A nanobody against an acidic site on a bacterial Aha1-like protein

How does a binder grip a surface where hydrophobic side chains lie among carboxylates? Covering the greasy parts is favorable, but pulling water away from a charge is costly unless a polar partner takes its place. That is the problem on our target, a bacterial Activator of Hsp90 ATPase homologue 1/2-like C-terminal domain-containing protein, where a strand edge runs between a helical face and an acidic turn.

The target sequence is: MRSTINKTIVLPAKADQLFRMYLDADVHAAFTGAPARVSDVAGAPFEAFGGLLKGTMLSVIKPRLIVQSWRSVNFADDAPDSTLILSFSDEDGEGRIDLVHVDVPENDYQGVTGGWDSRYFEPWLSYLQNN

The starting nanobody is: QVQLQESGGGLVQAGGSLRLSCTTSGFTSSIARISWFRQAPGEEREFVGAILTSTGTLYYADSVKGRFTISRDNAKNTFYLQMNSLKTEDTAVYYCAARAYLRRRSGGYDYWGQGTQVTVSS

In silico complex, binder last:
Amino acid sequence: MRSTINKTIVLPAKADQLFRMYLDADVHAAFTGAPARVSDVAGAPFEAFGGLLKGTMLSVIKPRLIVQSWRSVNFADDAPDSTLILSFSDEDGEGRIDLVHVDVPENDYQGVTGGWDSRYFEPWLSYLQNN
Amino acid sequence: QVQLQESGGGLVQAGGSLRLSCTTSGFTSSIARISWFRQAPGEEREFVGAILTSTGTLYYADSVKGRFTISRDNAKNTFYLQMNSLKTEDTAVYYCAARAYLRRRSGGYDYWGQGTQVTVSS
Repeated sequence: MRSTINKTIVLPAKADQLFRMYLDADVHAAFTGAPARVSDVAGAPFEAFGGLLKGTMLSVIKPRLIVQSWRSVNFADDAPDSTLILSFSDEDGEGRIDLVHVDVPENDYQGVTGGWDSRYFEPWLSYLQNN
Repeated sequence: QVQLQESGGGLVQAGGSLRLSCTTSGFTSSIARISWFRQAPGEEREFVGAILTSTGTLYYADSVKGRFTISRDNAKNTFYLQMNSLKTEDTAVYYCAARAYLRRRSGGYDYWGQGTQVTVSS
């Protein structure tokens, strides 16, 4: 069984800044606290947390939309990758991210759902408020 | 968990002034905006004004522009609604509400105070 995660969050930065932060490998690593490999080039590999997360950048529409494949080390070896969609927009002068993460396997669904908050959005908010 | 508590309501003569306070506690760094609403008996809740916590940007309903001012005191985790030139139609229960950065779907407010009564006599 595979499920979809939906999240909407607002952060204290403009949408185009949030978009650039996600796609800049050094900044991505700084706010998550772990090594990252990411770029805005379609077809390029994606890695986060020193390889615990992997995928491929599928479509990058600056400064609005990121579509990528995505898997964690907890996906079964023969499981297909999930698909992550991040949509960036401004709301009242601050950046809004709408996350749609489809085809997440059941065995990792709770971990991935919680991980978006604990490993990405909470550290991202803290980073923005301290820098 | 964010908590909000309003205070400073009371009885005031038309033309007078009153300052309401909204004291915040809990994970207050998660608050993206604070808004004031009011509700008279038998009426729908009405937006009064708001402040964005990151920039200090202010918004006011047309009915209160020029008369009401929102401000904050970060040291006290408190937001203020200064109400001047009060009219009898300002009589209502006033609420502060907070919208959080994280875990929002869309619109609405995540946290509400219990309200404070403002009564403007002629």

Every structure and outcome here comes from a computer prediction, and none has been confirmed by experiment. Residues are numbered sequentially along each chain, not by an antibody scheme.

At the start, the binder's CDR3 loop pairs with the strand edge, making backbone hydrogen bonds from Y101 to target V10 and from R104 to target T8. Binder L102 rests between strand and helix, while binder arginines meet target E91, D92 and D117. Each mutant is made from the best design so far, which we call the parent sequence.

We begin with R33H/S54A. In the binder, R33 of CDR1 forms a salt bridge with target D92, and S54 of CDR2 hydrogen-bonds to target E94. The mutant scores below the parent sequence. It cannot be placed reliably on the target. Losing two partners for the acidic turn is a plausible cause, though we cannot separate their effects.

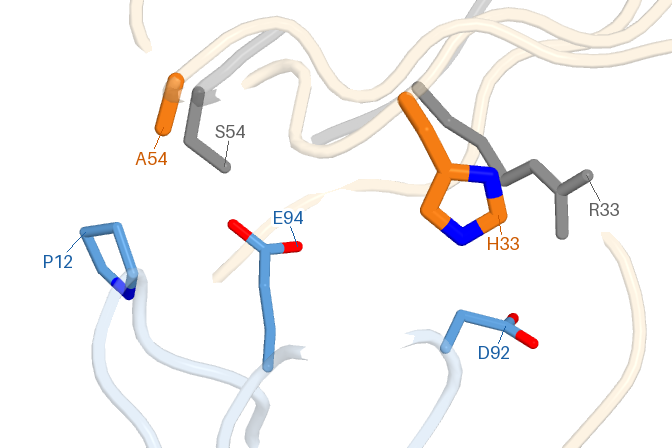
R33H and S54A near target P12, D92 and E94, with old side chains in gray, new ones in orange and target residues in blue. These views use one predicted model apiece and draw its polar contacts as dashes; the text counts only contacts that most of the models share.

Next comes L102I/G107E. Binder L102 lies against target I9, F121, E122 and L125, while G107 has no lasting contact. Computed binding goes up, and both edits enter the parent sequence. I102 keeps those neighbors except L125, and E107 pairs with target R96, though close to the like charge of target E91. A better hydrophobic fit, the new salt bridge or both could be responsible.

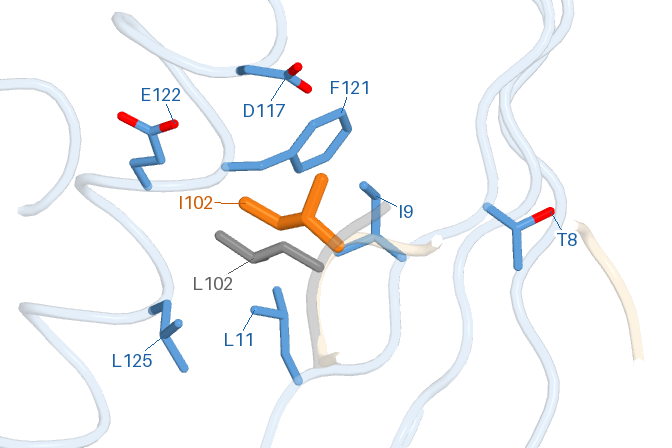
L102I among target I9, F121, E122 and L125.

In Y59H/R99K, the old tyrosine grazes target D92, and the old arginine bridges to both E91 and D92. The mutant scores level with the parent sequence, which we keep. H59 makes no stable contact and K99 reaches only E91, so the lost contacts seem tolerable in this combination.

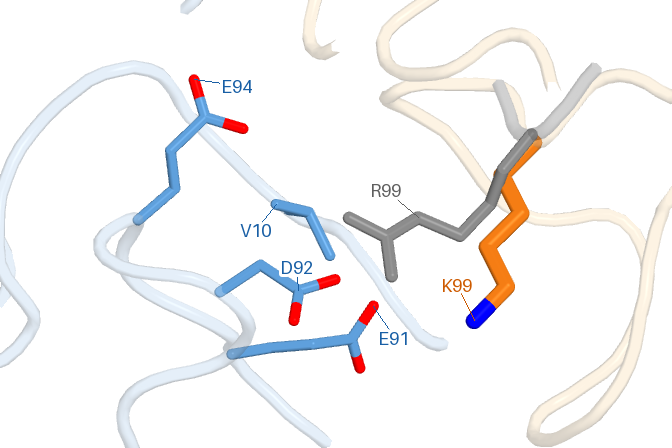
R99K beside target E91, D92 and E94.

Now consider S54L/I102N. Binder S54 hydrogen-bonds to target E94, and I102 sits against target I9, F121 and E122. The pair is predicted to impair binding severely. No dependable complex emerges. A polar amide probably suits the hydrophobic patch poorly, though leucine also removes the hydroxyl at binder position 54.

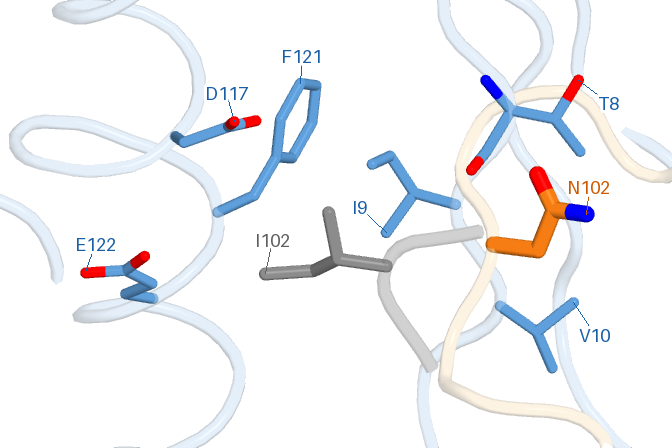
I102N laid onto the earlier design's pose, near target I9, F121 and E122.

L52K/E107L replaces a leucine that leans on target D92 and the glutamate paired with target R96. Computed binding goes down. K52 hydrogen-bonds to the D92 backbone and touches target E94, but L107 finds no partner. Binder R99 also loses its bridge to D92, and binder S106 its bond to R96. These losses may outweigh what the lysine adds.

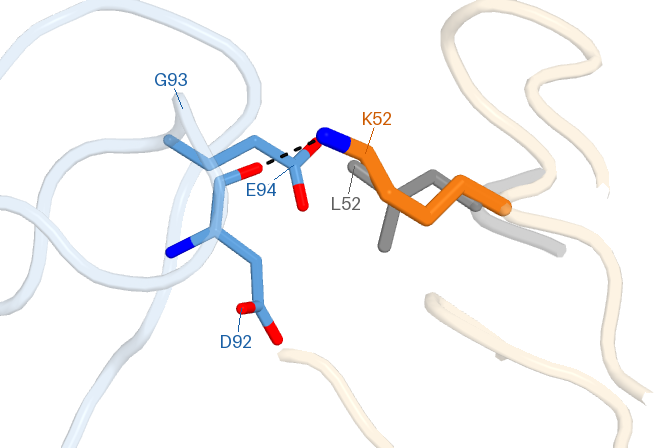
L52K beside target D92, G93 and E94.

With R99K/S106Y, we change the arginine bridging target E91 and D92, and a serine whose backbone bonds to target R96. This mutant underperforms in silico. Y106 keeps the backbone bond, and K99 again reaches only E91. Since R99K was tolerated alongside Y59H, suspicion falls on the bulky tyrosine, but the contacts do not explain the difference.

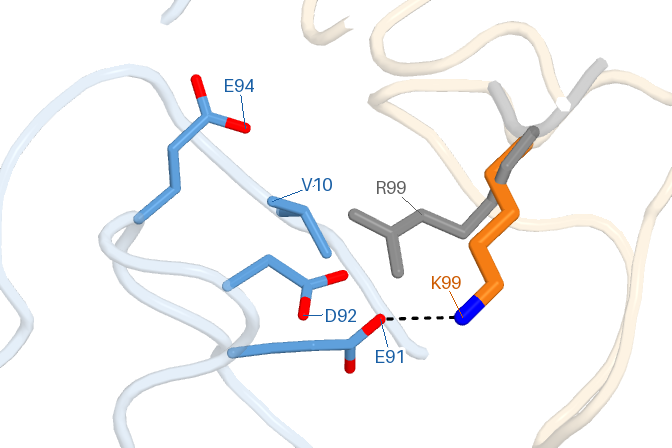
R99K with target V10, E91, D92 and E94.

R103H is a single edit. Binder R103 now lies against target T8, pairs with its backbone and bridges to target E91, but it is also near the positive target R96. The edit is predicted to improve binding and joins the parent sequence. H103 faces the helix, resting on target D117 and hydrogen-bonding to E122. Binder I102 gains contact with target L125, and binder R104 with target T8. The smaller, mostly neutral ring likely relieves repulsion and lets the loop settle.

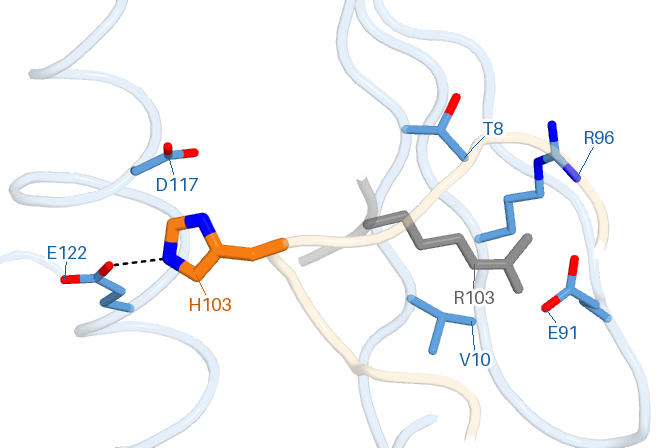
R103H amid target T8, E91, R96, D117 and E122.

A32S alters a CDR1 alanine that only brushes target E94. Computed binding is essentially unchanged, and the parent sequence keeps alanine. Serine touches E94 just as lightly, so its hydroxyl apparently adds little.

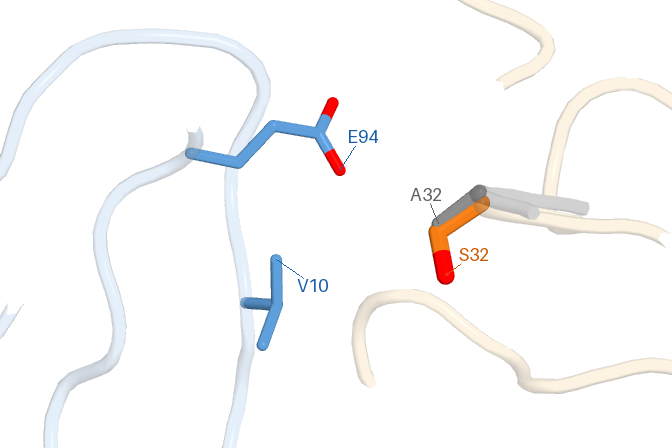
A32S near target V10 and E94.

I102V/E107D shortens two side chains by a carbon each. Binder I102 contacts target I9, F121, E122 and L125, and E107 pairs with target R96. The mutant scores far below the parent sequence. V102 no longer reaches I9, while D107 keeps the salt bridge but sits near the negative target E91. Looser packing and repulsion may both contribute.

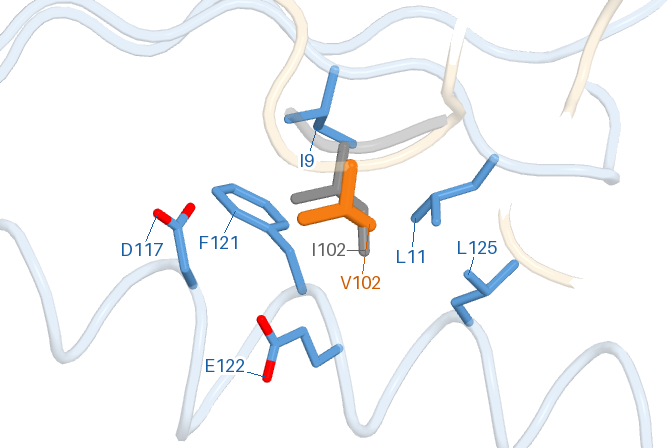
I102V among target I9, F121, E122 and L125.

Take S54Y/R104F. Binder S54 bonds to target E94, while R104 lies along target T8 and I9 and bridges to E91, near R96. Computed binding goes down sharply. Y54 rests on target P12, F104 has no persistent contact, and binder H103 loses its bond to target E122. A rigid, uncharged ring probably cannot replace arginine's flexible stem and positive tip, although the tyrosine may share the blame.

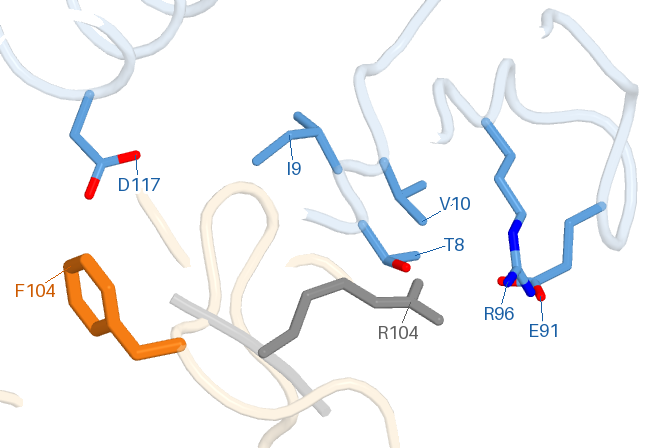
R104F with target T8, I9, E91 and R96.

In A32S/I102L, the alanine skims target E94, and the isoleucine spans from target I9 to the helix. The mutant underperforms in silico by a wide margin. L102 holds the helix but misses I9. Binder H103 loses its bond to target E122, and binder R104 its packing against target T8 and I9. A32S alone was neutral, which points to leucine. It did touch I9 in the starting design, so its fit seems to depend on the surrounding loop.

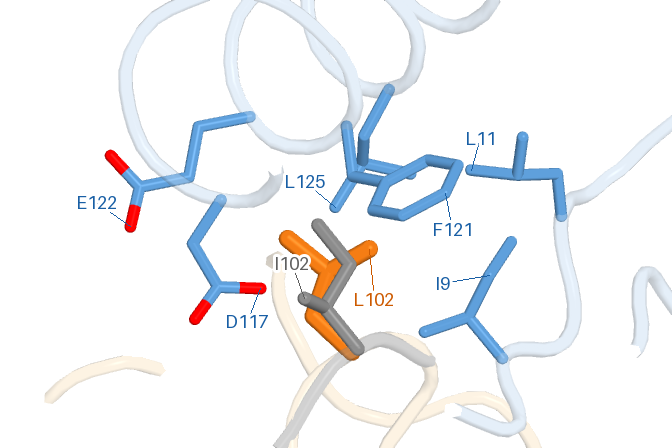
I102L among target I9, F121, E122 and L125.

I102L/E107G restores two starting residues, replacing that same isoleucine and the glutamate paired with target R96. It is predicted to impair binding. L102 again misses target I9, binder H103 again loses its bond to target E122, and G107 has no partner. New backbone bonds, from L102 to target V10 and from binder R104 to target T8, may be why the drop is milder than in the previous mutant.

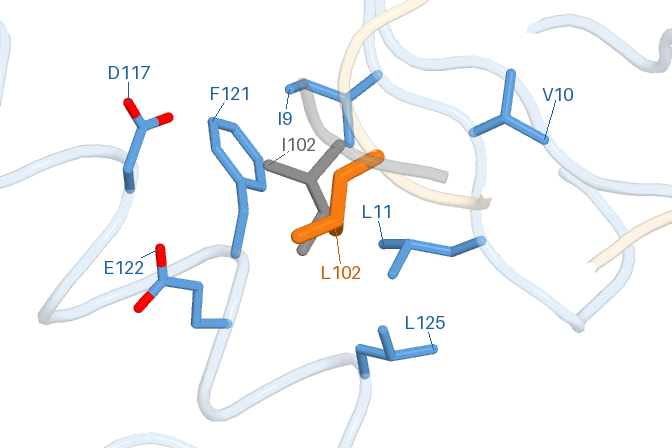
I102L with target I9, V10, F121, E122 and L125.

L58T/A100L changes a residue in CDR2 and another in CDR3, neither in regular contact with the target. The mutant outperforms the parent sequence in silico and takes its place. T58 remains out of contact, L100 just grazes target V10, and a backbone bond from binder S29 to target Q129 disappears. The contacts do not account for this gain.

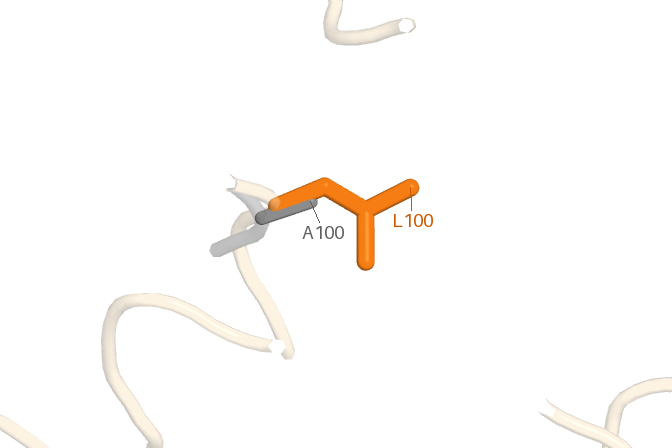
A100L, with no target residue close enough to be drawn.

Now A32R/I102S. Binder A32 lightly touches target V10 and E94, and I102 nestles among target I9, D117, F121, E122 and L125. Computed binding goes down steeply. The binder shifts, with R32 lying on V10 and bridging to target E91 and E94, while S102 holds nothing and binder R99 loses its bridge to E91. New salt bridges apparently cannot make up for an emptied hydrophobic patch, though the arginine may itself help displace the binder.

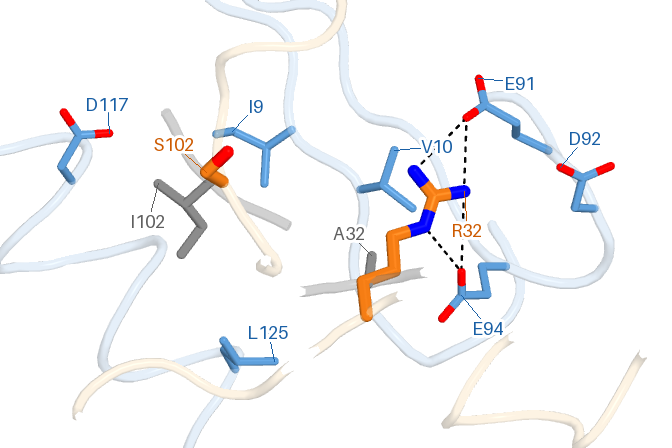
A32R and I102S with target I9, V10, E91, E94, D117 and L125.

In T55S/Y59F, the threonine has no settled contact, and the tyrosine hydrogen-bonds to the backbone of target D92. The mutant scores above the parent sequence, and both edits are kept. F59 packs against D92, S55 stays free, and binder S54 gives up its bond to target E94. Perhaps the ring sits more comfortably without its hydroxyl, but either edit could be responsible.

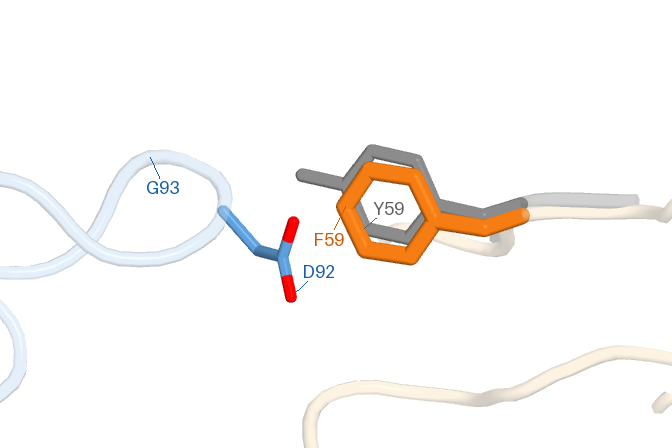
Y59F beside target D92 and G93.

R33N/E107M replaces the arginine bridging to target D92 and a glutamate that now scarcely reaches target R96. The pair is predicted to impair binding greatly. The complex is too uncertain for us to read contacts. The lost salt bridge is a likely cause, since the other mutant lacking binder R33 also could not be placed, but neither changes that residue alone.

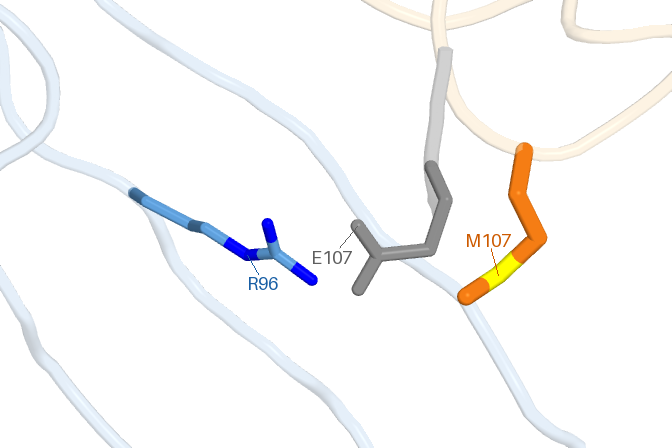
E107M laid onto the earlier design's pose, near target R96.

The best design therefore carries T55S/L58T/Y59F/A100L/L102I/R103H/G107E. It scores far above the starting nanobody, and its interface is predicted with confidence.

Its sequence is: QVQLQESGGGLVQAGGSLRLSCTTSGFTSSIARISWFRQAPGEEREFVGAILTSSGTTFYADSVKGRFTISRDNAKNTFYLQMNSLKTEDTAVYYCAARLYIHRRSEGYDYWGQGTQVTVSS

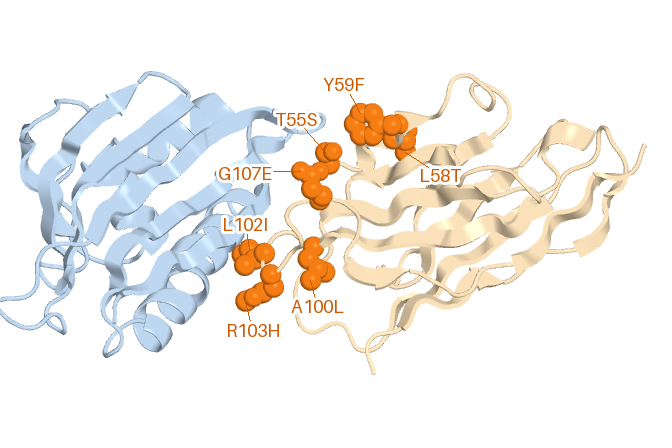
The whole final complex, with the target in pale blue, the binder in pale orange and side chains that differ from the start as orange spheres.

So what does this target want? The predictions favor a CDR3 that joins the strand edge to the helix. Binder Y101, never varied, pairs with the backbone of target V10 and covers L11, P12 and L125. At binder position 102 they favor isoleucine, a hydrophobic side chain that reaches both target I9 and the helix around F121. Beside it they prefer histidine at 103, bonding to target D117 and E122, and retain arginine at 104, stretching along the strand to target E91.

Around that core, the favored design meets target D92 and E91 with binder R33 and R99, and sets binder L52, a small S54 and F59 against the acidic turn and target P12. It keeps binder S106 and E107 near target R96, although the glutamate's contact ends up marginal. Most edits came in pairs, so the cautions are inferences: avoid shortening position 102, moving its branch or making it polar, avoid removing the arginines that face the carboxylates, and do not expect extra salt bridges to replace the hydrophobic fit.